An asparagine flanked by two leucines marked the binding site on a phage tail protein from Edwardsiella piscicida, a largely helical surface that also carried several glutamates. A 112-residue nanobody was varied against this site, each trial being built on and compared with the best design so far, the current lead. All structures and binding outcomes described here were computed, and none was measured.

Target sequence: MLYKELLLKPNSSPITIDAFGQKVTIRRLTAMELMEYNNSIDAEKGNAQALSELGVNLFLSALVHRDGSKPSPKELPTAAQVLSCQAQADILQAVTDVQRHSYGTLEEAKKN

Starting nanobody: EVQLVESGGGLVQAGGSLRLSCVASGINLKPSIMAWYRQPPGNERDWVATIFLKITSYADSVKGRFTVSRDNAKNTLYLQMNSLEPEDTATYYCWDNDNEIWGQGTLVTVSS

The predicted pose of the binder on its target:
């Protein structure tokens, strides 16, 4: 098998985390997925609600079932519903857990 | 308010291809989780594909044959459907998860 094939083989690396008092499974996002998220964050600077919704949607988009299959959107709450029901600290923790799992460490994800 | 309008459906022979479009219009068009669903005759709507930014996921039945994408400049969501089979015959609906709205649907008929 060529490096072109081997190095492009996806590795979702699912892990179980605690989010909002529940056990959920998240996958590792690709570098391109994270770059596009960061670009969207930059575009929404100064709009706290839009930034919070982007973060919740990143977290929701990283969720997988325990068997690795991806949930449909109707299995998930909307970003607005999460913002209405959950504390900002818990939302930040959930988004940070996705970023940490995807970057490898929290300090790398938050580096200036 | 946001409105979704699908197009591109039609009659196609098995093995053929179609590209569906979903144009979003309205005020405050911000990044949201968007999806395609389909409703086969006499059945419920089934999830097909989801996109948020560059993050995509697919139902197992269409993986490798269908590709979801979006053009942010045109506020348009696409579904490229290749290697169509008679079992893909359905009305295809665009879904905006954040706003919880459906489009009107576009009919795809795949003949054997």

Residues were numbered sequentially along each chain, not by an antibody scheme.

Trial 1 introduced L53N+T56I+D98N. In the starting binder, L53 of CDR2 rested against target E36, Y37 and S40, T56 made a backbone hydrogen bond to target K70, and D98 of CDR3 hydrogen-bonded to target N57. The combination was predicted to weaken the interaction greatly and was discarded. No reliable binding pose emerged. Loss of the nonpolar side chain at binder position 53 may have contributed, but the three effects could not be separated.

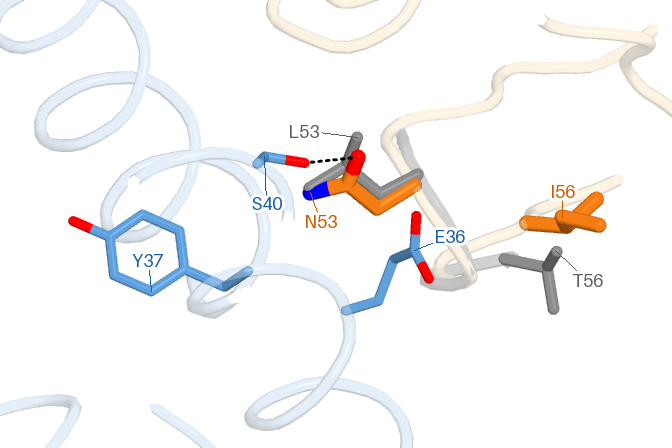
L53N and T56I near target E36, Y37 and S40, with old side chains in gray, new ones in orange and target residues in blue. Only one of the repeated predictions is pictured each time, with dashes for its possible hydrogen bonds; a bond that most other predictions lack is treated as absent in the text.

Trial 2 introduced K30R+S32R+L53I. In CDR1, K30 formed a salt bridge with target E53 and S32 grazed target N57, while in CDR2, L53 lay against target E36, Y37 and S40. When the binder carried these replacements, its predicted affinity rose, and the variant became the current lead. R30 lay along target S40, A43 and E44, forming a salt bridge with the last, and R32 took over the bridge to target E53. I53 still met target E36 and Y37. Among other shifts, binder N28 gained a hydrogen bond to target E44, and binder P31 a backbone hydrogen bond to target N57. Pairing both glutamates with arginines was a plausible source of the gain, although no replacement was tested alone.

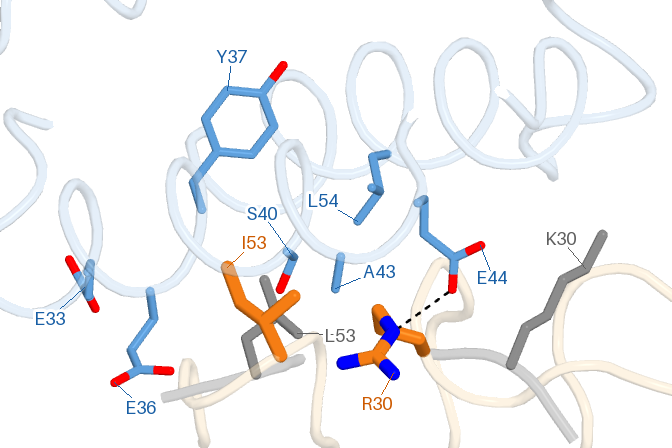
L53I and K30R with target E36, Y37, S40, A43 and E44.

Trial 3 tested F52L in CDR2, where the phenylalanine ring covered target L54, N57 and L58. Judged against the current lead, the variant's modelled hold was far looser, and F52 was kept. Of those three residues, the leucine reached only N57. Hydrophobic character alone was apparently insufficient without the broad ring to span both target leucines.

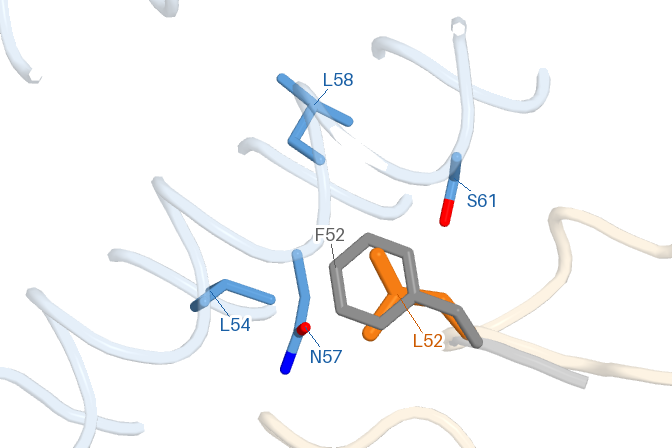
F52L with target L54, N57, L58 and S61.

Trial 4 tested D98N in CDR3. In the current lead, the aspartate hydrogen-bonded to the backbone of target A79 and sat near the like charge of target E53. The replacement rendered the binder stickier in the prediction and was carried forward. N98 bonded to the backbone of target A80, and binder R32 settled against target E53. The neutral amide probably relieved charge repulsion while preserving hydrogen bonding.

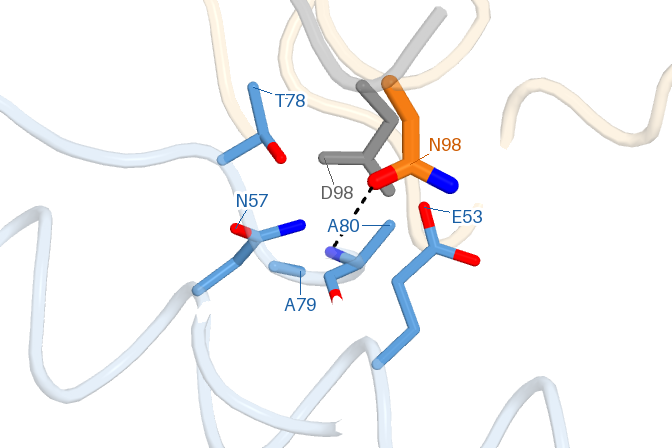
D98N with target E53, N57, T78, A79 and A80.

Trial 5 made the replacement N28H at a CDR1 residue that hydrogen-bonded to target E44. With histidine in place, the binder was expected to bind about as well as before, so the current lead stood. H28 kept the hydrogen bond and also leaned on the glutamate, suggesting that either polar side chain could serve and that the extra contact added little.

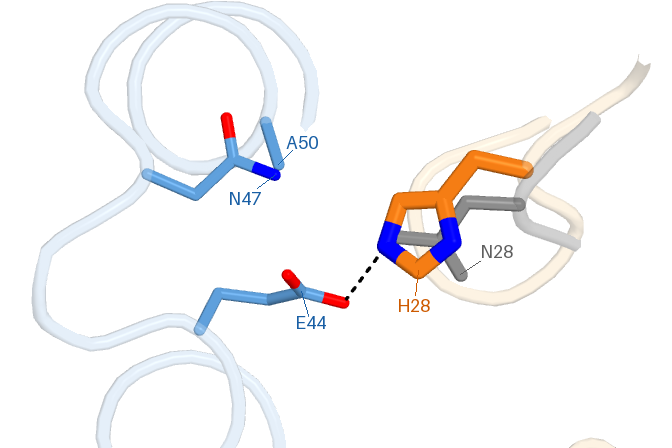
N28H with target E44, N47 and A50.

Trial 6 examined P31Q in CDR1. The proline nestled against target A50, E53 and L54 and made a backbone hydrogen bond to target N57. The main finding was a much weaker predicted interaction, and the replacement was dropped. Q31 preserved these contacts and added a hydrogen bond to target E53, although binder R32 no longer pressed against that glutamate. The contacts hardly explained so large a loss; proline's restricted backbone may have held the loop in a favorable shape.

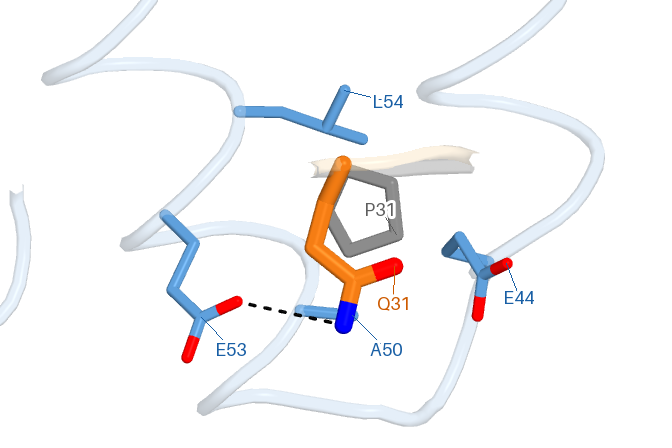
P31Q with target E44, A50, E53 and L54.

Trial 7 applied F52I to the ring lying over target L54, N57 and L58. Once the binder carried isoleucine, its computed affinity fell steeply, and the current lead was retained. The variant could not be placed on the target with confidence. As with leucine, a smaller aliphatic side chain seemed unable to stand in for the flat aromatic surface.

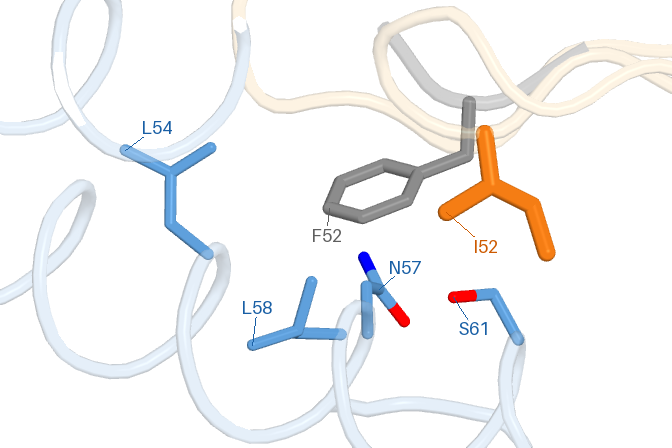
F52I, laid onto the earlier design's pose, with target L54, N57, L58 and S61.

Trial 8 combined N28A+I55R+N97Y, one replacement in each CDR. N28 hydrogen-bonded to target E44, I55 rested on target E33 and S61, and N97 only brushed target T78. Relative to the current lead, the predicted hold was far looser, and none of the three was kept. No dependable pose was found. A lost hydrogen bond, a charge in place of a nonpolar contact, or the added bulk could each have contributed.

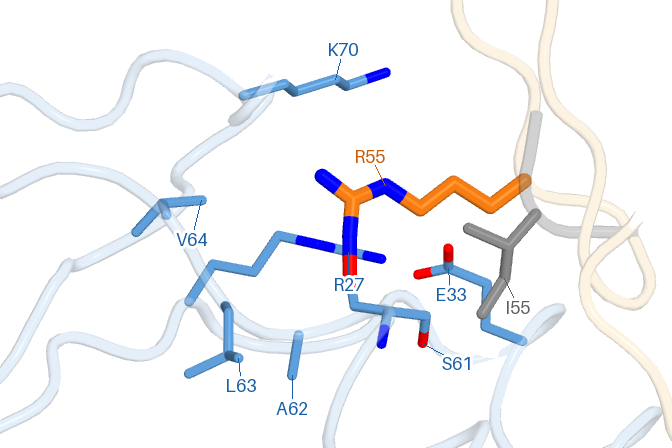
I55R with target R27, E33, S61 and K70.

Trial 9 tested P31E, replacing the proline that touched target A50, E53 and L54. This left the binder much less sticky in the model, and P31 was kept. The prediction settled on no clear pose. Besides freeing the loop backbone, glutamate would have brought a negative charge near target E44 and E53, where repulsion was likely.

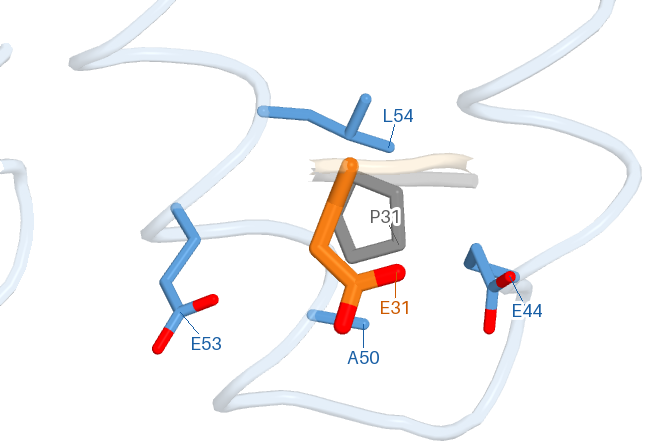
P31E with target E44, A50, E53 and L54.

Trial 10 examined R30S in CDR1, where the arginine ran along target S40, A43 and E44 and formed a salt bridge with that glutamate. With serine in place, the binder was expected to bind far worse, and R30 stayed. S30 offered only a hydrogen bond to target E44. New contacts from binder T50 and W95 to target P73 apparently could not make up for the arginine's reach and charge.

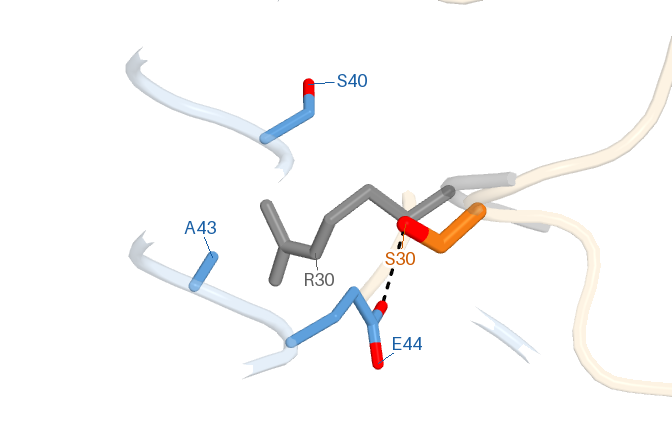
R30S with target S40, A43 and E44.

Trial 11 combined R30K+P31Y+I55F. R30 was paired with target E44, P31 sat against target A50, E53 and L54, and I55 met target E33 and S61. Together the replacements greatly weakened the predicted interaction and were set aside. Y31 hydrogen-bonded to target E44 and F55 extended to target L29 and L58, but K30 made no lasting contact, and binder N28 and T56 lost their hydrogen bonds to the target. The added aromatic contacts seemed not to offset the disturbance of CDR1, although no single cause was isolated.

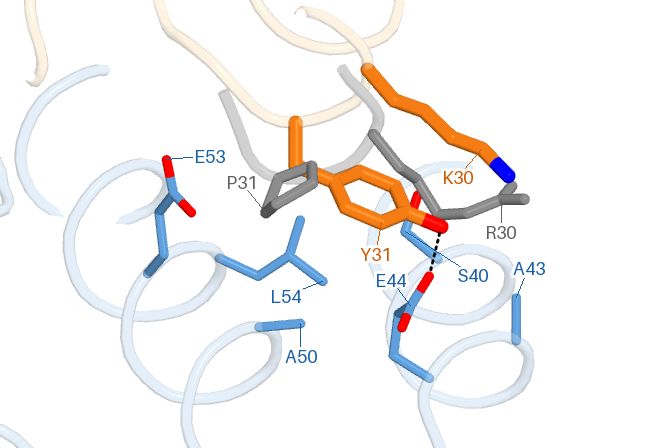
P31Y and R30K with target S40, A43, E44, A50, E53 and L54.

Trial 12 introduced P31V+I53L+K54A. P31 touched target A50, E53 and L54, I53 lay on target E36 and Y37, and K54 of CDR2 formed a salt bridge with target E36. When the binder carried all three, its predicted affinity fell, leaving the current lead unchanged. V31 and L53 kept their predecessors' contacts and added target E44 and L54, respectively, while A54 touched target E36 without a salt bridge. Losing that charge pair, the proline's rigidity, or both could have accounted for the decline.

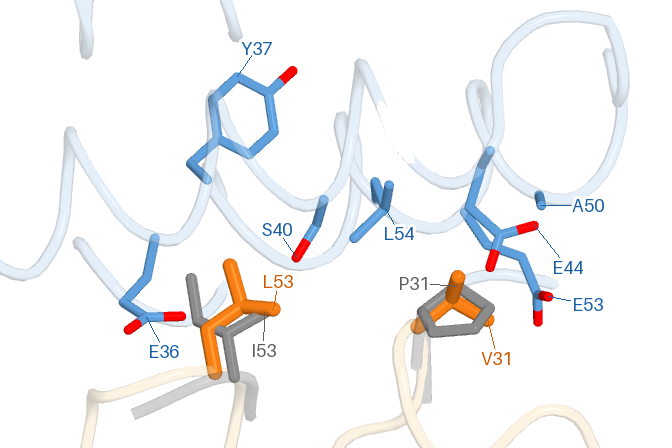
P31V and I53L with target E36, Y37, E44, A50, E53 and L54.

Trial 13 tested I33N at a CDR1 residue that rested against target N57. Compared with the current lead, the variant had a firmer modelled hold, and it became the new lead. N33 scarcely reached target N57, so direct contacts did not explain the gain. A smaller, polar side chain may simply have been easier to accommodate beside the target's amide.

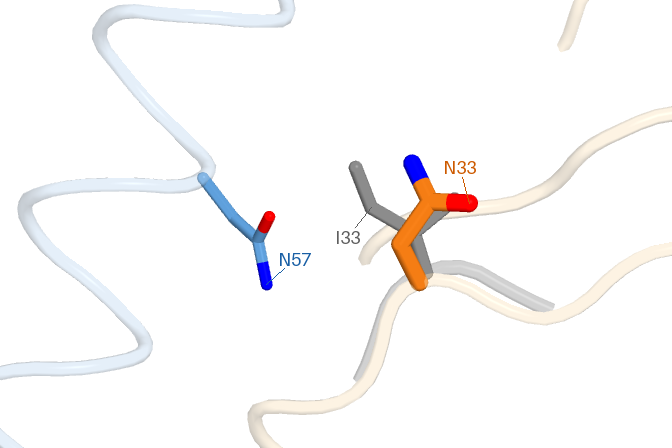
I33N with target N57.

Trial 14 combined N28T+R32Y+E100I. N28 hydrogen-bonded to target E44, R32 formed a salt bridge with target E53, and E100 of CDR3 made glancing contact with target Q81. The set was predicted to make the binder far less sticky and was not adopted. No trustworthy pose was obtained. Removal of the arginine's charge was a reasonable suspect, but its effect was confounded with those of the other replacements.

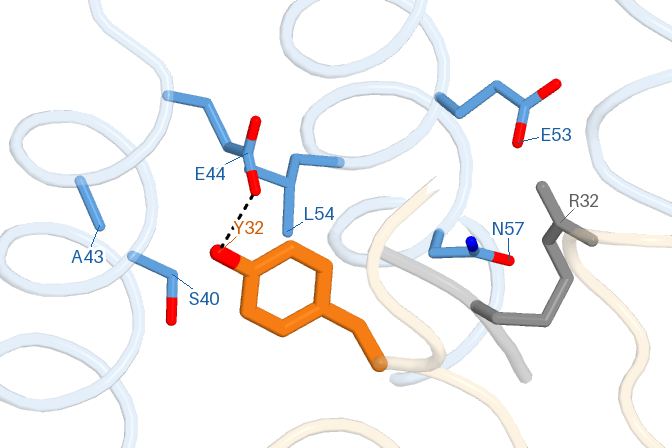
R32Y with target E44, E53, L54 and N57.

Trial 15 introduced N28H+R30H+F52Y. N28 and R30 both engaged target E44, and F52 covered target L54, N57 and L58. With these replacements in place, much poorer binding was expected, and the current lead stood. Y52 kept the ring contacts and hydrogen-bonded to the backbone of target L54 and L58. However, H28 had no stable partner, H30 only bonded to target S40, and binder P31 lost much of its contact. CDR1 appeared to have loosened, perhaps through loss of the arginine or a shift to accommodate the tyrosine hydroxyl.

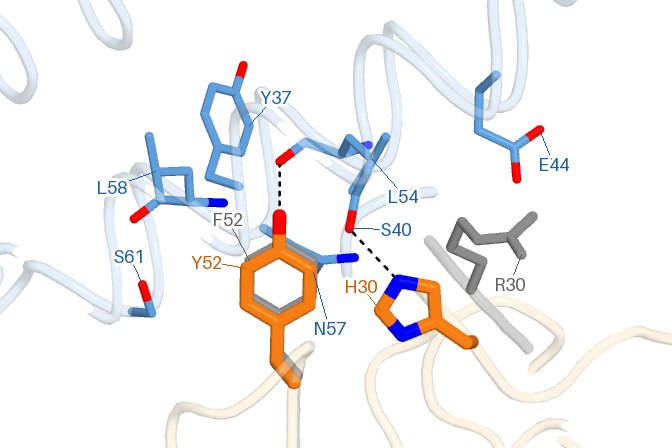
F52Y and R30H with target S40, E44, L54, N57 and L58.

Trial 16 applied P31L to the proline seated on target A50, E53 and L54. The result was a far weaker computed interaction, and the proline was retained. L31 touched target E44 and L54 but lacked the backbone hydrogen bond to target N57, and neighboring binder residues N28 and R30 also lost contacts. Since polar, acidic and nonpolar replacements had all fared badly, proline's compact, constrained shape probably mattered more than its hydrophobicity.

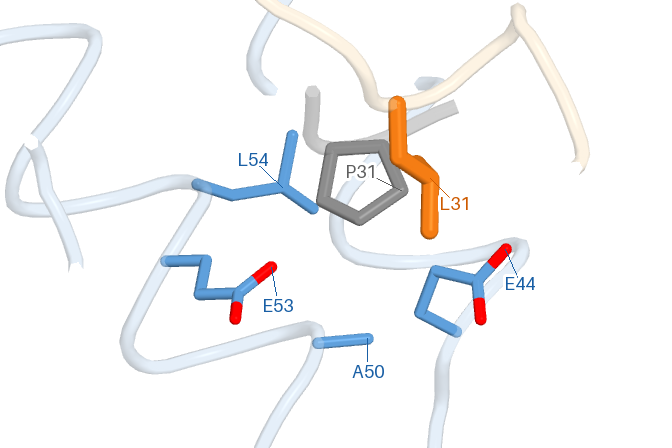
P31L with target E44, A50, E53 and L54.

Trial 17 tested S57V in CDR2, where the serine only skimmed target K70. When the binder carried valine, its predicted affinity dropped sharply, and S57 was kept. V57 pressed against target K70, while binder N98 lost its hydrogen bond to the backbone of target A80. These changes did not clearly explain the size of the drop, though a branched nonpolar residue may have suited this polar edge poorly.

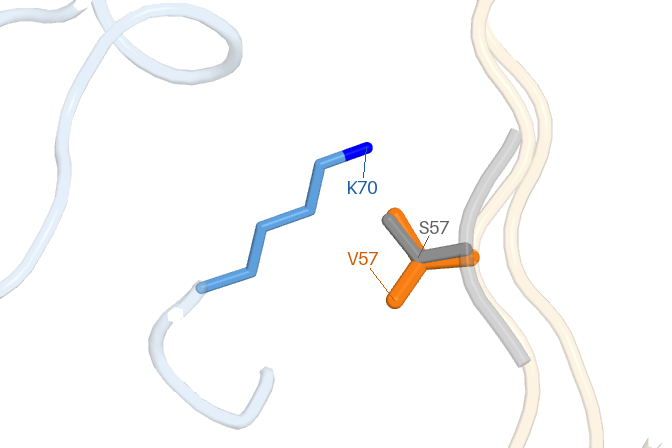
S57V with target K70.

Trial 18 tested S57E at the same serine beside target K70. Judged against the current lead, the modelled hold was neither appreciably firmer nor looser, and the replacement was not carried forward. E57 formed a salt bridge with target K70, but binder T56 lost its backbone hydrogen bond to that lysine. The gain and the loss may have cancelled.

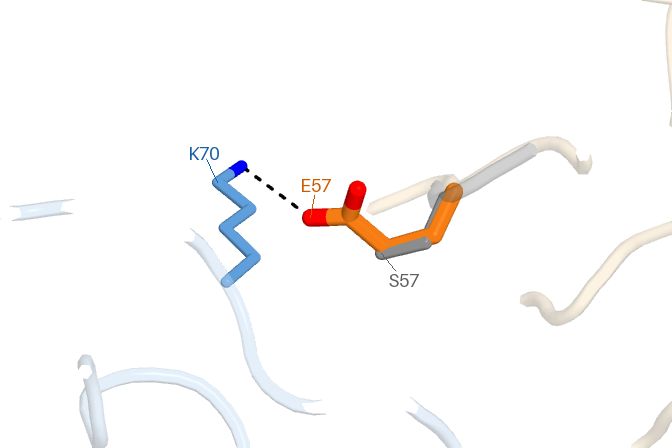
S57E with target K70.

The best design overall came from trial 13 and carried K30R+S32R+I33N+L53I+D98N. It was predicted to bind far better than the starting nanobody, and its interface was modelled with confidence.

Final nanobody: EVQLVESGGGLVQAGGSLRLSCVASGINLRPRNMAWYRQPPGNERDWVATIFIKITSYADSVKGRFTVSRDNAKNTLYLQMNSLEPEDTATYYCWDNNNEIWGQGTLVTVSS

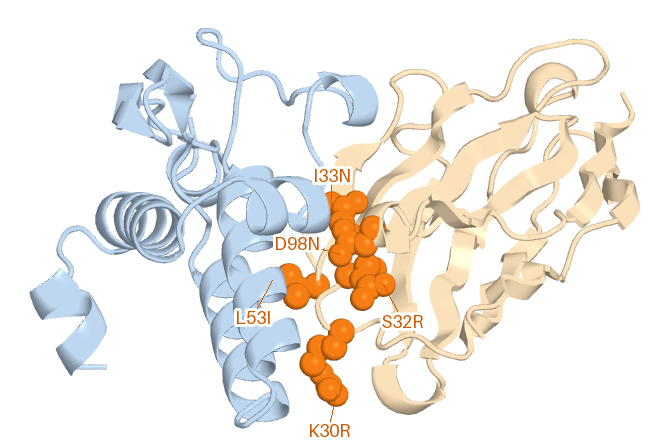
The whole final complex, with the target in pale blue, the binder in pale orange and side chains that differ from the start as orange spheres.

Taken together, the predictions favored a binder that met the target's glutamates with positive charge and covered its leucine patch with an aromatic ring. In CDR1, this meant arginines at positions 30 and 32 for target E44 and E53, a proline between them, and a hydrogen-bonding asparagine or histidine at 28. Asparagine was preferred to isoleucine at binder position 33. In CDR2, the favored arrangement had F52 over target L54, N57 and L58, supported by nonpolar side chains at binder positions 53 and 55, K54 paired with target E36, and a backbone hydrogen bond from T56 to target K70, although these supporting residues were never varied alone. In CDR3, a neutral amide at 98 was preferred to an acid near target E53.

The predictions argued against replacing binder P31, shortening R30, exchanging F52 for an aliphatic residue, or placing valine at binder position 57. Additional contacts brought no predicted benefit when they came at the expense of the CDR1 arginines or the proline between them.